# Side-chain swaps in a minibinder against a glycerophosphodiester phosphodiesterase

The target is a glycerophosphodiester phosphodiesterase from Thermoproteaceae, or possibly one domain of it: MVLIIGHRGARCCAPENTIPSFKMAIEAGVDGIELDVHMTKDGEPVVIHDDTLDRTTTGSGYVKDHTTNELRNLDAGVKFDAKWRGVRIPTLDEVLKELGNKTSFVIELKHGSDVYPGIEEKVLNLVRKYNVRAKIVSFDFDALERVRQLDDSVELGLIFVGKARWFIDAARKLKAQWLQAEYTLINESDVNIAHESGLKIGAWTVNDVNIAVKLTRMGVDEVTTDNPSLIIGSLKYHK

The starting binder has 75 residues: GISPFNQFLLPKVNAVVIRFFEKLLAVGGSVSSRQAADFFVKVAELMDDAELNAGSEATNRRRFQELEDDLRRVQ

Predicted complex (target, then binder):
Amino acid sequence: MVLIIGHRGARCCAPENTIPSFKMAIEAGVDGIELDVHMTKDGEPVVIHDDTLDRTTTGSGYVKDHTTNELRNLDAGVKFDAKWRGVRIPTLDEVLKELGNKTSFVIELKHGSDVYPGIEEKVLNLVRKYNVRAKIVSFDFDALERVRQLDDSVELGLIFVGKARWFIDAARKLKAQWLQAEYTLINESDVNIAHESGLKIGAWTVNDVNIAVKLTRMGVDEVTTDNPSLIIGSLKYHK
Amino acid sequence: GISPFNQFLLPKVNAVVIRFFEKLLAVGGSVSSRQAADFFVKVAELMDDAELNAGSEATNRRRFQELEDDLRRVQ
Repeated sequence: MVLIIGHRGARCCAPENTIPSFKMAIEAGVDGIELDVHMTKDGEPVVIHDDTLDRTTTGSGYVKDHTTNELRNLDAGVKFDAKWRGVRIPTLDEVLKELGNKTSFVIELKHGSDVYPGIEEKVLNLVRKYNVRAKIVSFDFDALERVRQLDDSVELGLIFVGKARWFIDAARKLKAQWLQAEYTLINESDVNIAHESGLKIGAWTVNDVNIAVKLTRMGVDEVTTDNPSLIIGSLKYHK
Repeated sequence: GISPFNQFLLPKVNAVVIRFFEKLLAVGGSVSSRQAADFFVKVAELMDDAELNAGSEATNRRRFQELEDDLRRVQ
């Protein structure tokens, strides 16, 4: 009923935005995985959350200042836990090739063409190449507009912090299907407004069982979580 | 669970978000602007780290101050 999405995979339990994390979420029974996309100096979409390499990898500095080959030499697991040593930053191509037919994807563009020239088309081409069930989401509504200019049918989601009513007009202008709300500022009125406007509403990032149950009872259509095993288990129990 | 500092911080972040939008609307700004998007990203990062008890207290206090600075700069 409510869709459960693994945030950067199973971020609680494996290195975020890596293939092991995505596999762990899929094994837990998620309806999809969310991942974050940046682009390398040589134009390759890569899966990592921060603008910089420092927090989650053995590298440093901006993703956009490194080539794909430079990134492949970095460790994206050891900072999470030593047992994950040797896990790599994946390209989006690698993720969709291996997992594109296993689940659906919530693909977050961290920046659009203003920072990463051509990223919208490159991501769409990869989704098409592997026939992936996907929606494209972003805080950058100009990037979403560029996606819509390139593809009339792909699902779009506006990510925001605030009240649903503030974003209805923007969603209509983009012909988007989803509002992707930070959960602490939305209530039942926000869910009702989204649905009355023909929009679905997702809540992120929900790691507390009681909050997940409350959001489900409010009629939220999707929950994004760092701990999919916990949230899936709890929602089945409370139904 | 969420640390006492982060439990204290989260409601303050929500209040700053509301005031940011109220001030933005009062000056004729747009929730679809780059300024608003950049602010949302900073909020999302702070809230994510606070809920996971990630980031030091000093780091999260500094991030909160940055949000308050962004609020003051709305024109």

The site on the target combines a nonpolar surface (Phe139, Val161, Trp166, Phe167, Leu185 and Trp204) with an acidic cluster (Asp114, Asp140 and Asp142) and a basic pair (Arg8 and Arg11). The binder meets it with two helices and the loop between them, and binder Arg34 forms salt bridges with all three aspartates.

All structures and effects described here come from computation, and none from experiment. Each variant is built on, and compared with, the current lead, meaning the best design so far. Swaps are always in the binder.

1. Phe21Met replaces a ring in helix 1 that rests against target Trp166 and Phe167. The variant ranks far lower than the starting design. It yields no reliable model of the complex, so its contacts are unknown, but a flexible methionine is probably a poor substitute for a flat ring beside two aromatics.

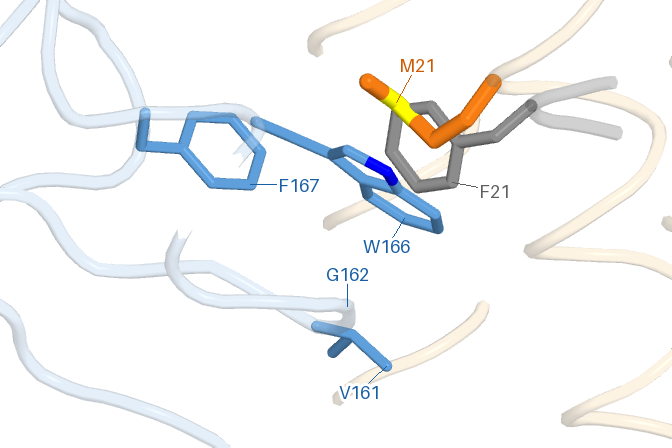
Phe21Met is shown with the old side chain gray, the new one orange, and target Val161, Gly162, Trp166 and Phe167 blue. Each close-up shows one of several predicted models, with close polar atoms joined by dashes; the description keeps to bonds found in a majority of the models.

2. Val43Tyr and Met47Asp alter helix 2, where the valine touches target Val161 and the methionine lies against target Glu182 and Thr184. The predicted effect is strongly negative, and the binder cannot be placed with confidence. Tyrosine may be too bulky, or aspartate may be repelled by Glu182; the two effects cannot be separated.

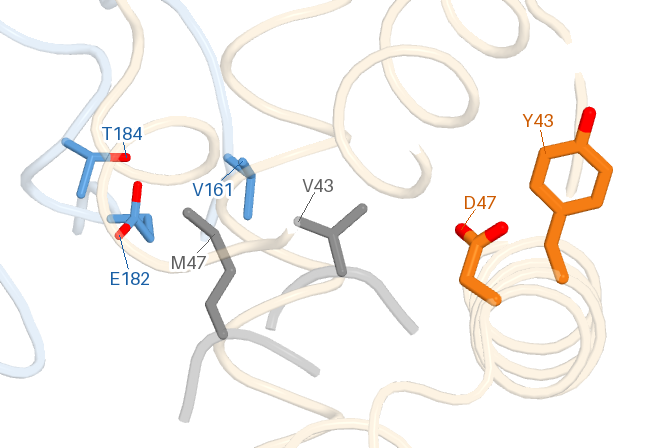
Val43Tyr and Met47Asp are laid onto the earlier pose beside target Val161, Glu182 and Thr184.

3. Glu45Ser shortens a helix 2 residue that only grazes target His49. This variant scores far below the starting design. No dependable pose emerges, and so faint a contact does not explain the loss.

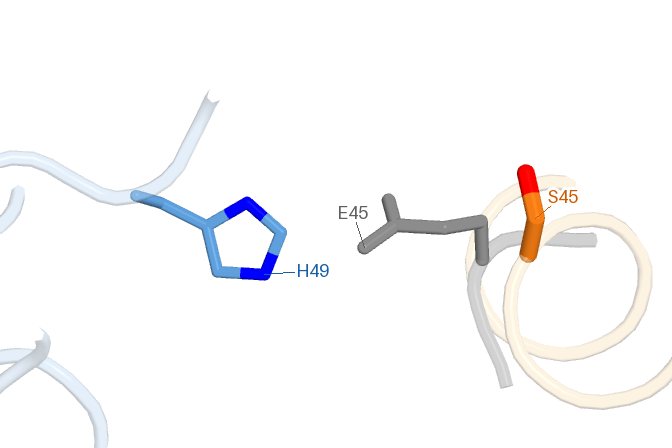
Glu45Ser appears with target His49.

4. Leu52Lys changes a helix 2 leucine that leans on target Arg11. Predicted binding is greatly reduced. The binder's placement is uncertain, but repulsion between lysine and that arginine is a plausible cause.

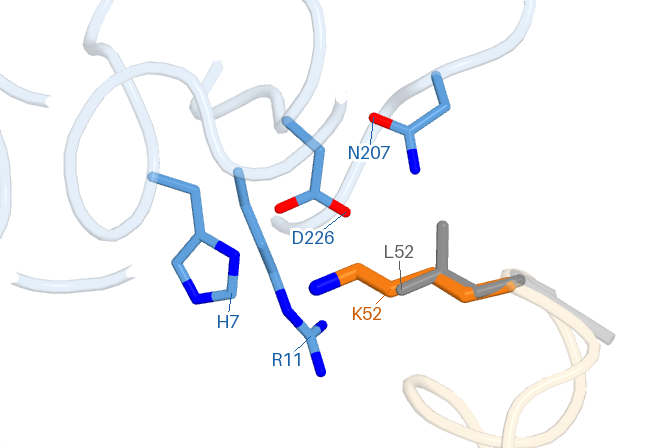
Leu52Lys is laid onto the earlier pose near target His7, Arg11, Asn207 and Asp226.

5. Asn14Arg and Asp48Glu come together. The asparagine hydrogen-bonds to target Thr184 and touches Leu185, while the aspartate forms a salt bridge with target Arg8. The variant ranks far higher and becomes the current lead. Binder Glu48 now pairs with both target Arg8 and Arg11, presumably because its extra methylene extends its reach. Binder Arg14 lies against Thr184 and Leu185 without the hydrogen bond, and binder Ile18 loses touch with Leu185. The added salt bridge is an attractive explanation, although neither swap is tested alone.

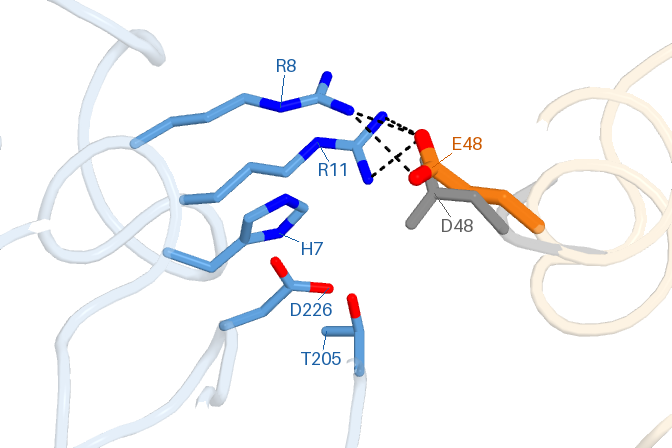
Asp48Glu is shown among target His7, Arg8, Arg11, Thr205 and Asp226.

6. Phe40Gln replaces a helix 2 ring that contacts target Phe139 and Phe167 in the current lead. Predicted binding is improved, and the swap is kept. The glutamine sits against target Phe139 and Phe160 and hydrogen-bonds to the backbone of Val161. Binder Ile18 regains target Leu185, and binder Leu25 reaches target Trp166. A polar group probably suits this nonpolar patch because it finds a backbone partner, and helix 1 may also settle more closely.

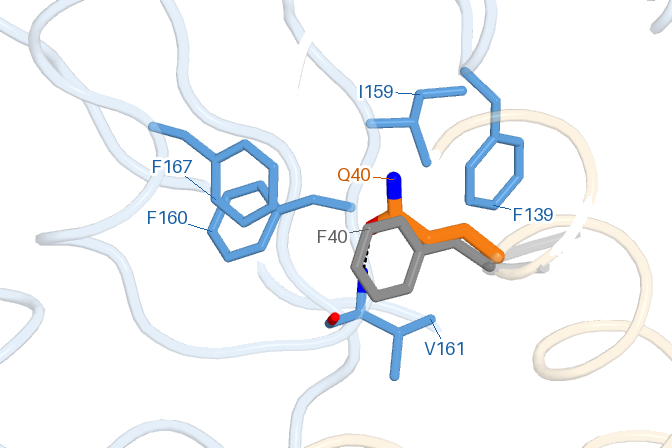
Phe40Gln appears with target Phe139, Ile159, Phe160, Val161 and Phe167.

7. Val43Met lengthens the side chain resting on target Val161. The result scores far below the current lead. Methionine keeps that contact, but binder Arg34 loses its salt bridge to target Asp142. A larger residue here may shift the helix, a reading that also fits the tyrosine of variant 2.

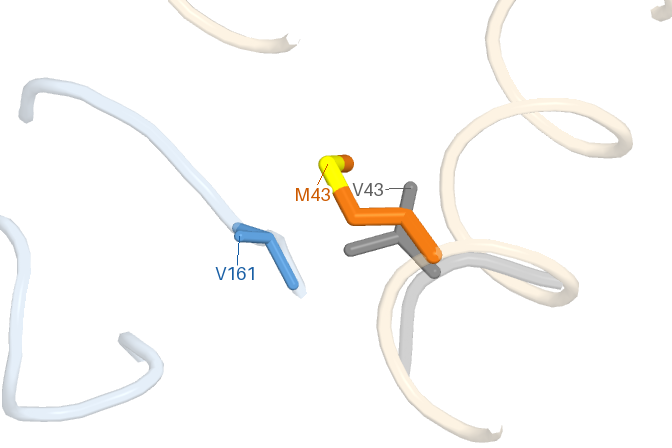
Val43Met is drawn beside target Val161.

8. Ala44Leu enlarges a helix 2 residue tucked against target Phe139 and Trp204. Its predicted effect is large and negative. Leucine touches the same two rings, yet the bridge from binder Arg34 to target Asp142 again disappears. The space seems to suit a methyl group, with extra bulk disturbing the fit elsewhere.

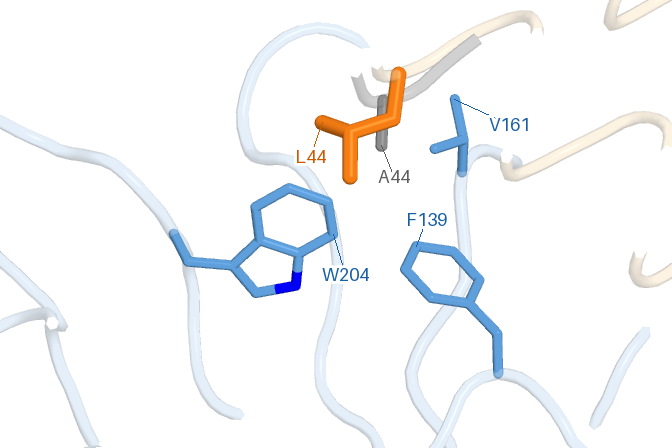
Ala44Leu is shown with target Phe139, Val161 and Trp204.

9. Pro11Ala changes a helix 1 residue that has no lasting contact with the target. The variant ranks higher and takes over as the current lead. Alanine makes no steady contact either, so direct interactions do not explain the gain. Proline lacks the backbone NH used in helical hydrogen bonds, and its removal may steady the helix.

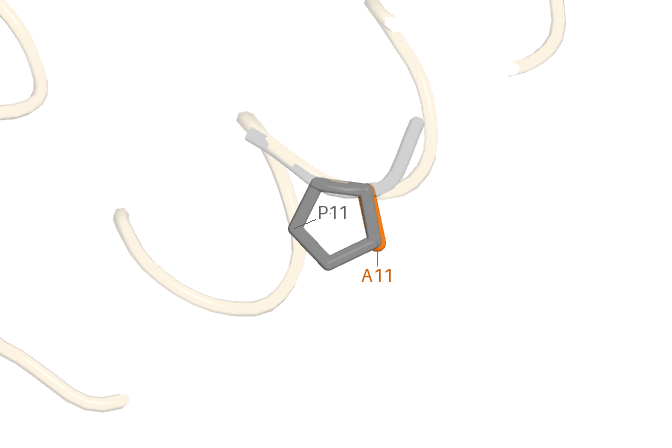
Pro11Ala is shown with no target residue near enough to draw.

10. Ala44Phe is paired with Glu51Tyr in helix 2. The alanine touches target Phe139 and Trp204, and the glutamate lies near the like charge of target Glu182. Predicted binding is reduced. Phenylalanine keeps both ring contacts and adds target His49, while tyrosine only brushes target Glu182, Tyr183 and Thr184. Binder Val31 parts from target Trp166. Crowding at position 44 may again contribute, though the loss is milder than with leucine and the second swap clouds the comparison.

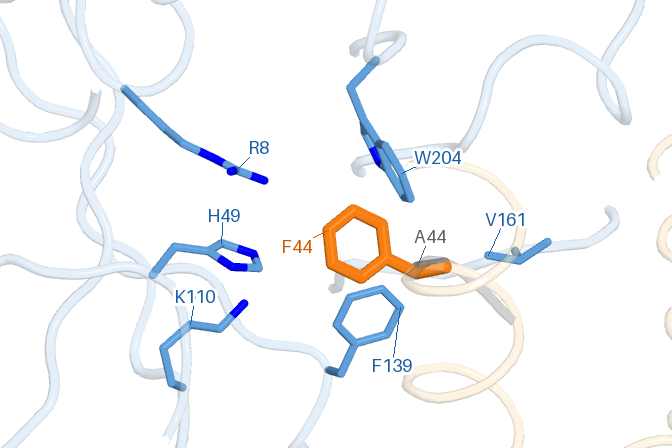
Ala44Phe appears among target residues including His49, Phe139, Val161 and Trp204.

11. Ala37Lys extends a helix 2 residue that scarcely reaches target Phe139 and Asp140. Predicted binding is essentially unchanged, and the swap is not kept. Lysine lies against both residues, forms a salt bridge with Asp140 and hydrogen-bonds to target His111, while binder Val31 loses target Trp166. The cost of desolvating and ordering a lysine may cancel these gains.

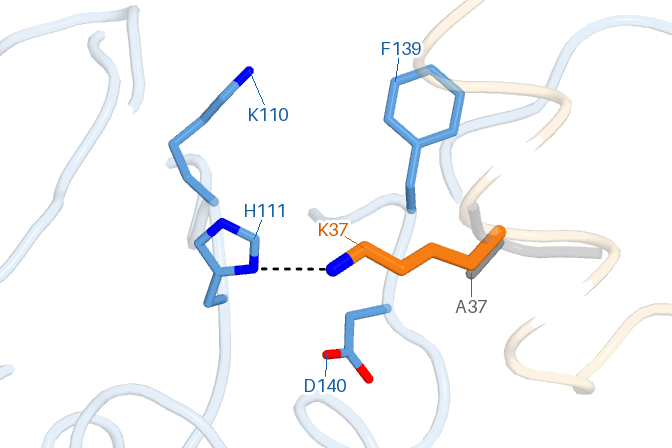
Ala37Lys is drawn with target Lys110, His111, Phe139 and Asp140.

12. Leu52Phe replaces a leucine that by now only skims target Arg11. The variant scores about level with the current lead, which stays. The ring makes glancing contact with target Arg11, Asn207 and Asp226. Bulk seems tolerated here, suggesting that charge is the difficulty in variant 4, although that swap is made in an earlier design.

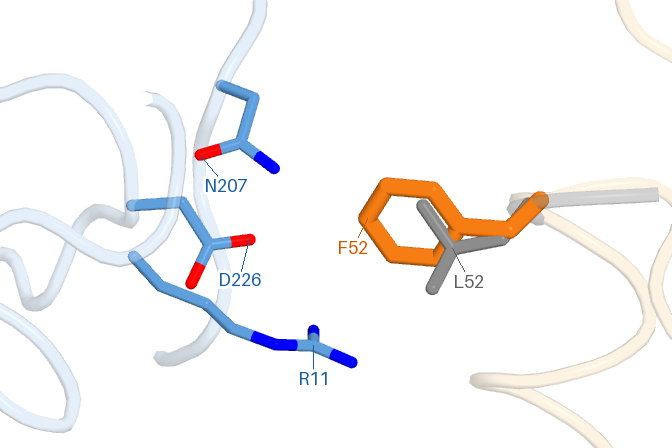
Leu52Phe is shown near target Arg11, Asn207 and Asp226.

13. Ser32Trp and Ala37Phe replace a loop serine that touches target Phe141 and the alanine at the edge of target Phe139 and Asp140. The predicted effect is roughly neutral, and neither is carried forward. Tryptophan spreads over target Phe141, Glu145, Ala170, Lys173 and Leu174 and hydrogen-bonds to Asp142. Phenylalanine meets target His111, Phe139 and Asp140. Binder Val31 loses target Trp166, but the contacts do not clearly explain why so much added packing brings no gain.

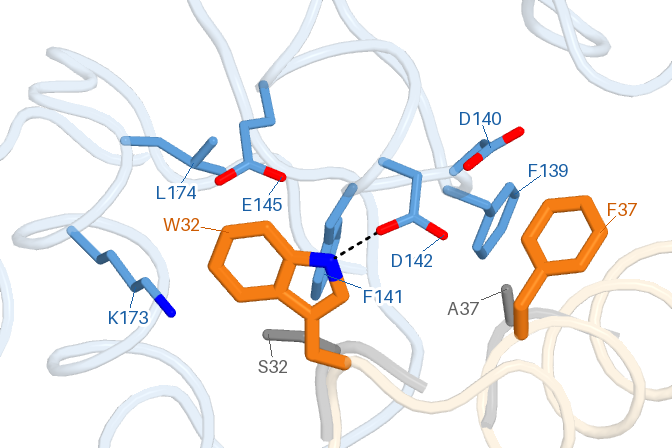
Ser32Trp and Ala37Phe appear with target residues including Phe139, Asp140, Phe141, Asp142 and Lys173.

14. Leu25Tyr alters a helix 1 residue lying against target Trp166. The ranking hardly moves, so leucine stays. Tyrosine keeps the contact and adds a hydrogen bond to that tryptophan's backbone, while binder Val31 loses touch with the same residue. One interaction may simply replace another.

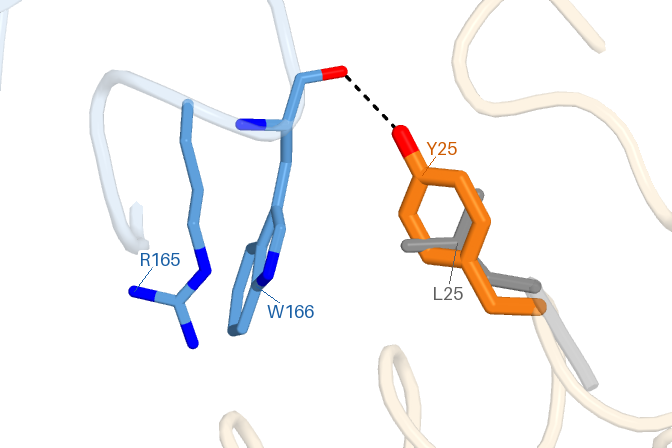
Leu25Tyr is drawn beside target Arg165 and Trp166.

15. Phe21Asn and Met47Asn replace the ring against target Trp166 and Phe167 and the methionine against target Glu182. This variant ranks lower than the current lead. Binder Asn21 retains only Trp166, and binder Asn47 hardly reaches Glu182. Binder Gln40 gains packing against target Val161, but binder Arg34 loses target Asp142. Short polar side chains probably cover these surfaces less well, though the loss cannot be assigned to either swap.

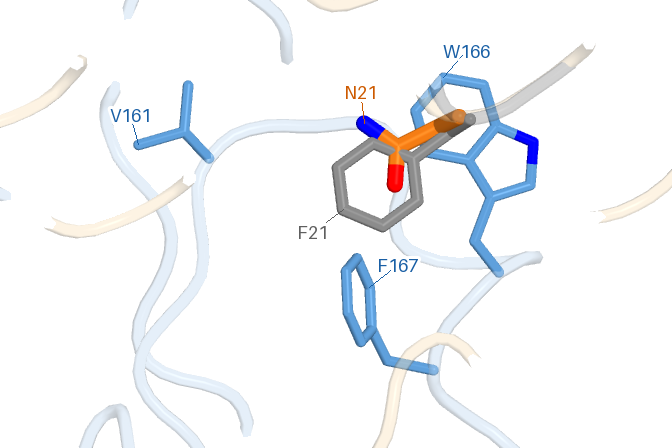
Phe21Asn is shown with target Val161, Trp166 and Phe167.

The best design overall is variant 9, which carries Pro11Ala, Asn14Arg, Phe40Gln and Asp48Glu. It ranks far above the start, and its interface is predicted with confidence.

Its sequence is: GISPFNQFLLAKVRAVVIRFFEKLLAVGGSVSSRQAADFQVKVAELMEDAELNAGSEATNRRRFQELEDDLRRVQ

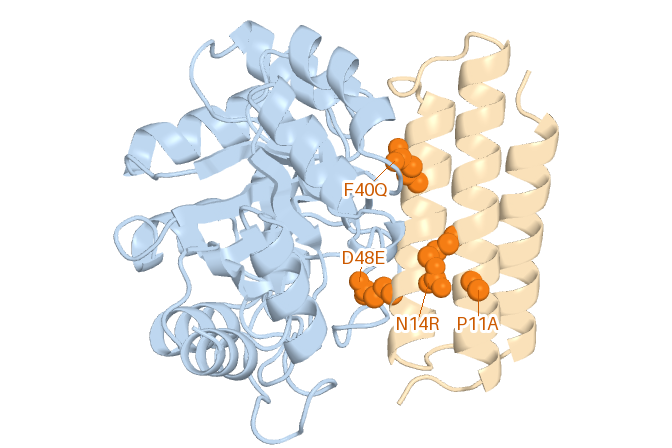
The final complex shows the target in pale blue and the binder in pale orange, with side chains that differ from the start as orange spheres.

Against this target, the predictions favor a closely fitted, largely nonpolar center flanked by complementary charges. Binder Val17, Ile18, Leu25 and Val31, together with an aromatic ring at position 21, cover target Val161, Trp166, Phe167 and Leu185. On helix 2, the preferred residues are a compact valine at 43, alanine at 44 and a glutamine at 40 that can bond to the target backbone. Binder Arg34 serves the acidic cluster, and Glu48, favored jointly with Arg14, spans the basic pair. Alanine is preferred to proline at 11. Binder Glu45 is worth keeping for reasons that remain unclear, as is Met47, although it is only ever changed alongside another residue.

The predictions argue against extra bulk at binder positions 43 and 44, loss of the ring at 21, a positive charge at 52, and changes that separate Arg34 from target Asp142. The larger residues tried at 25, 32 and 37, like phenylalanine at 52, are tolerated, but their added contacts do not improve predicted binding.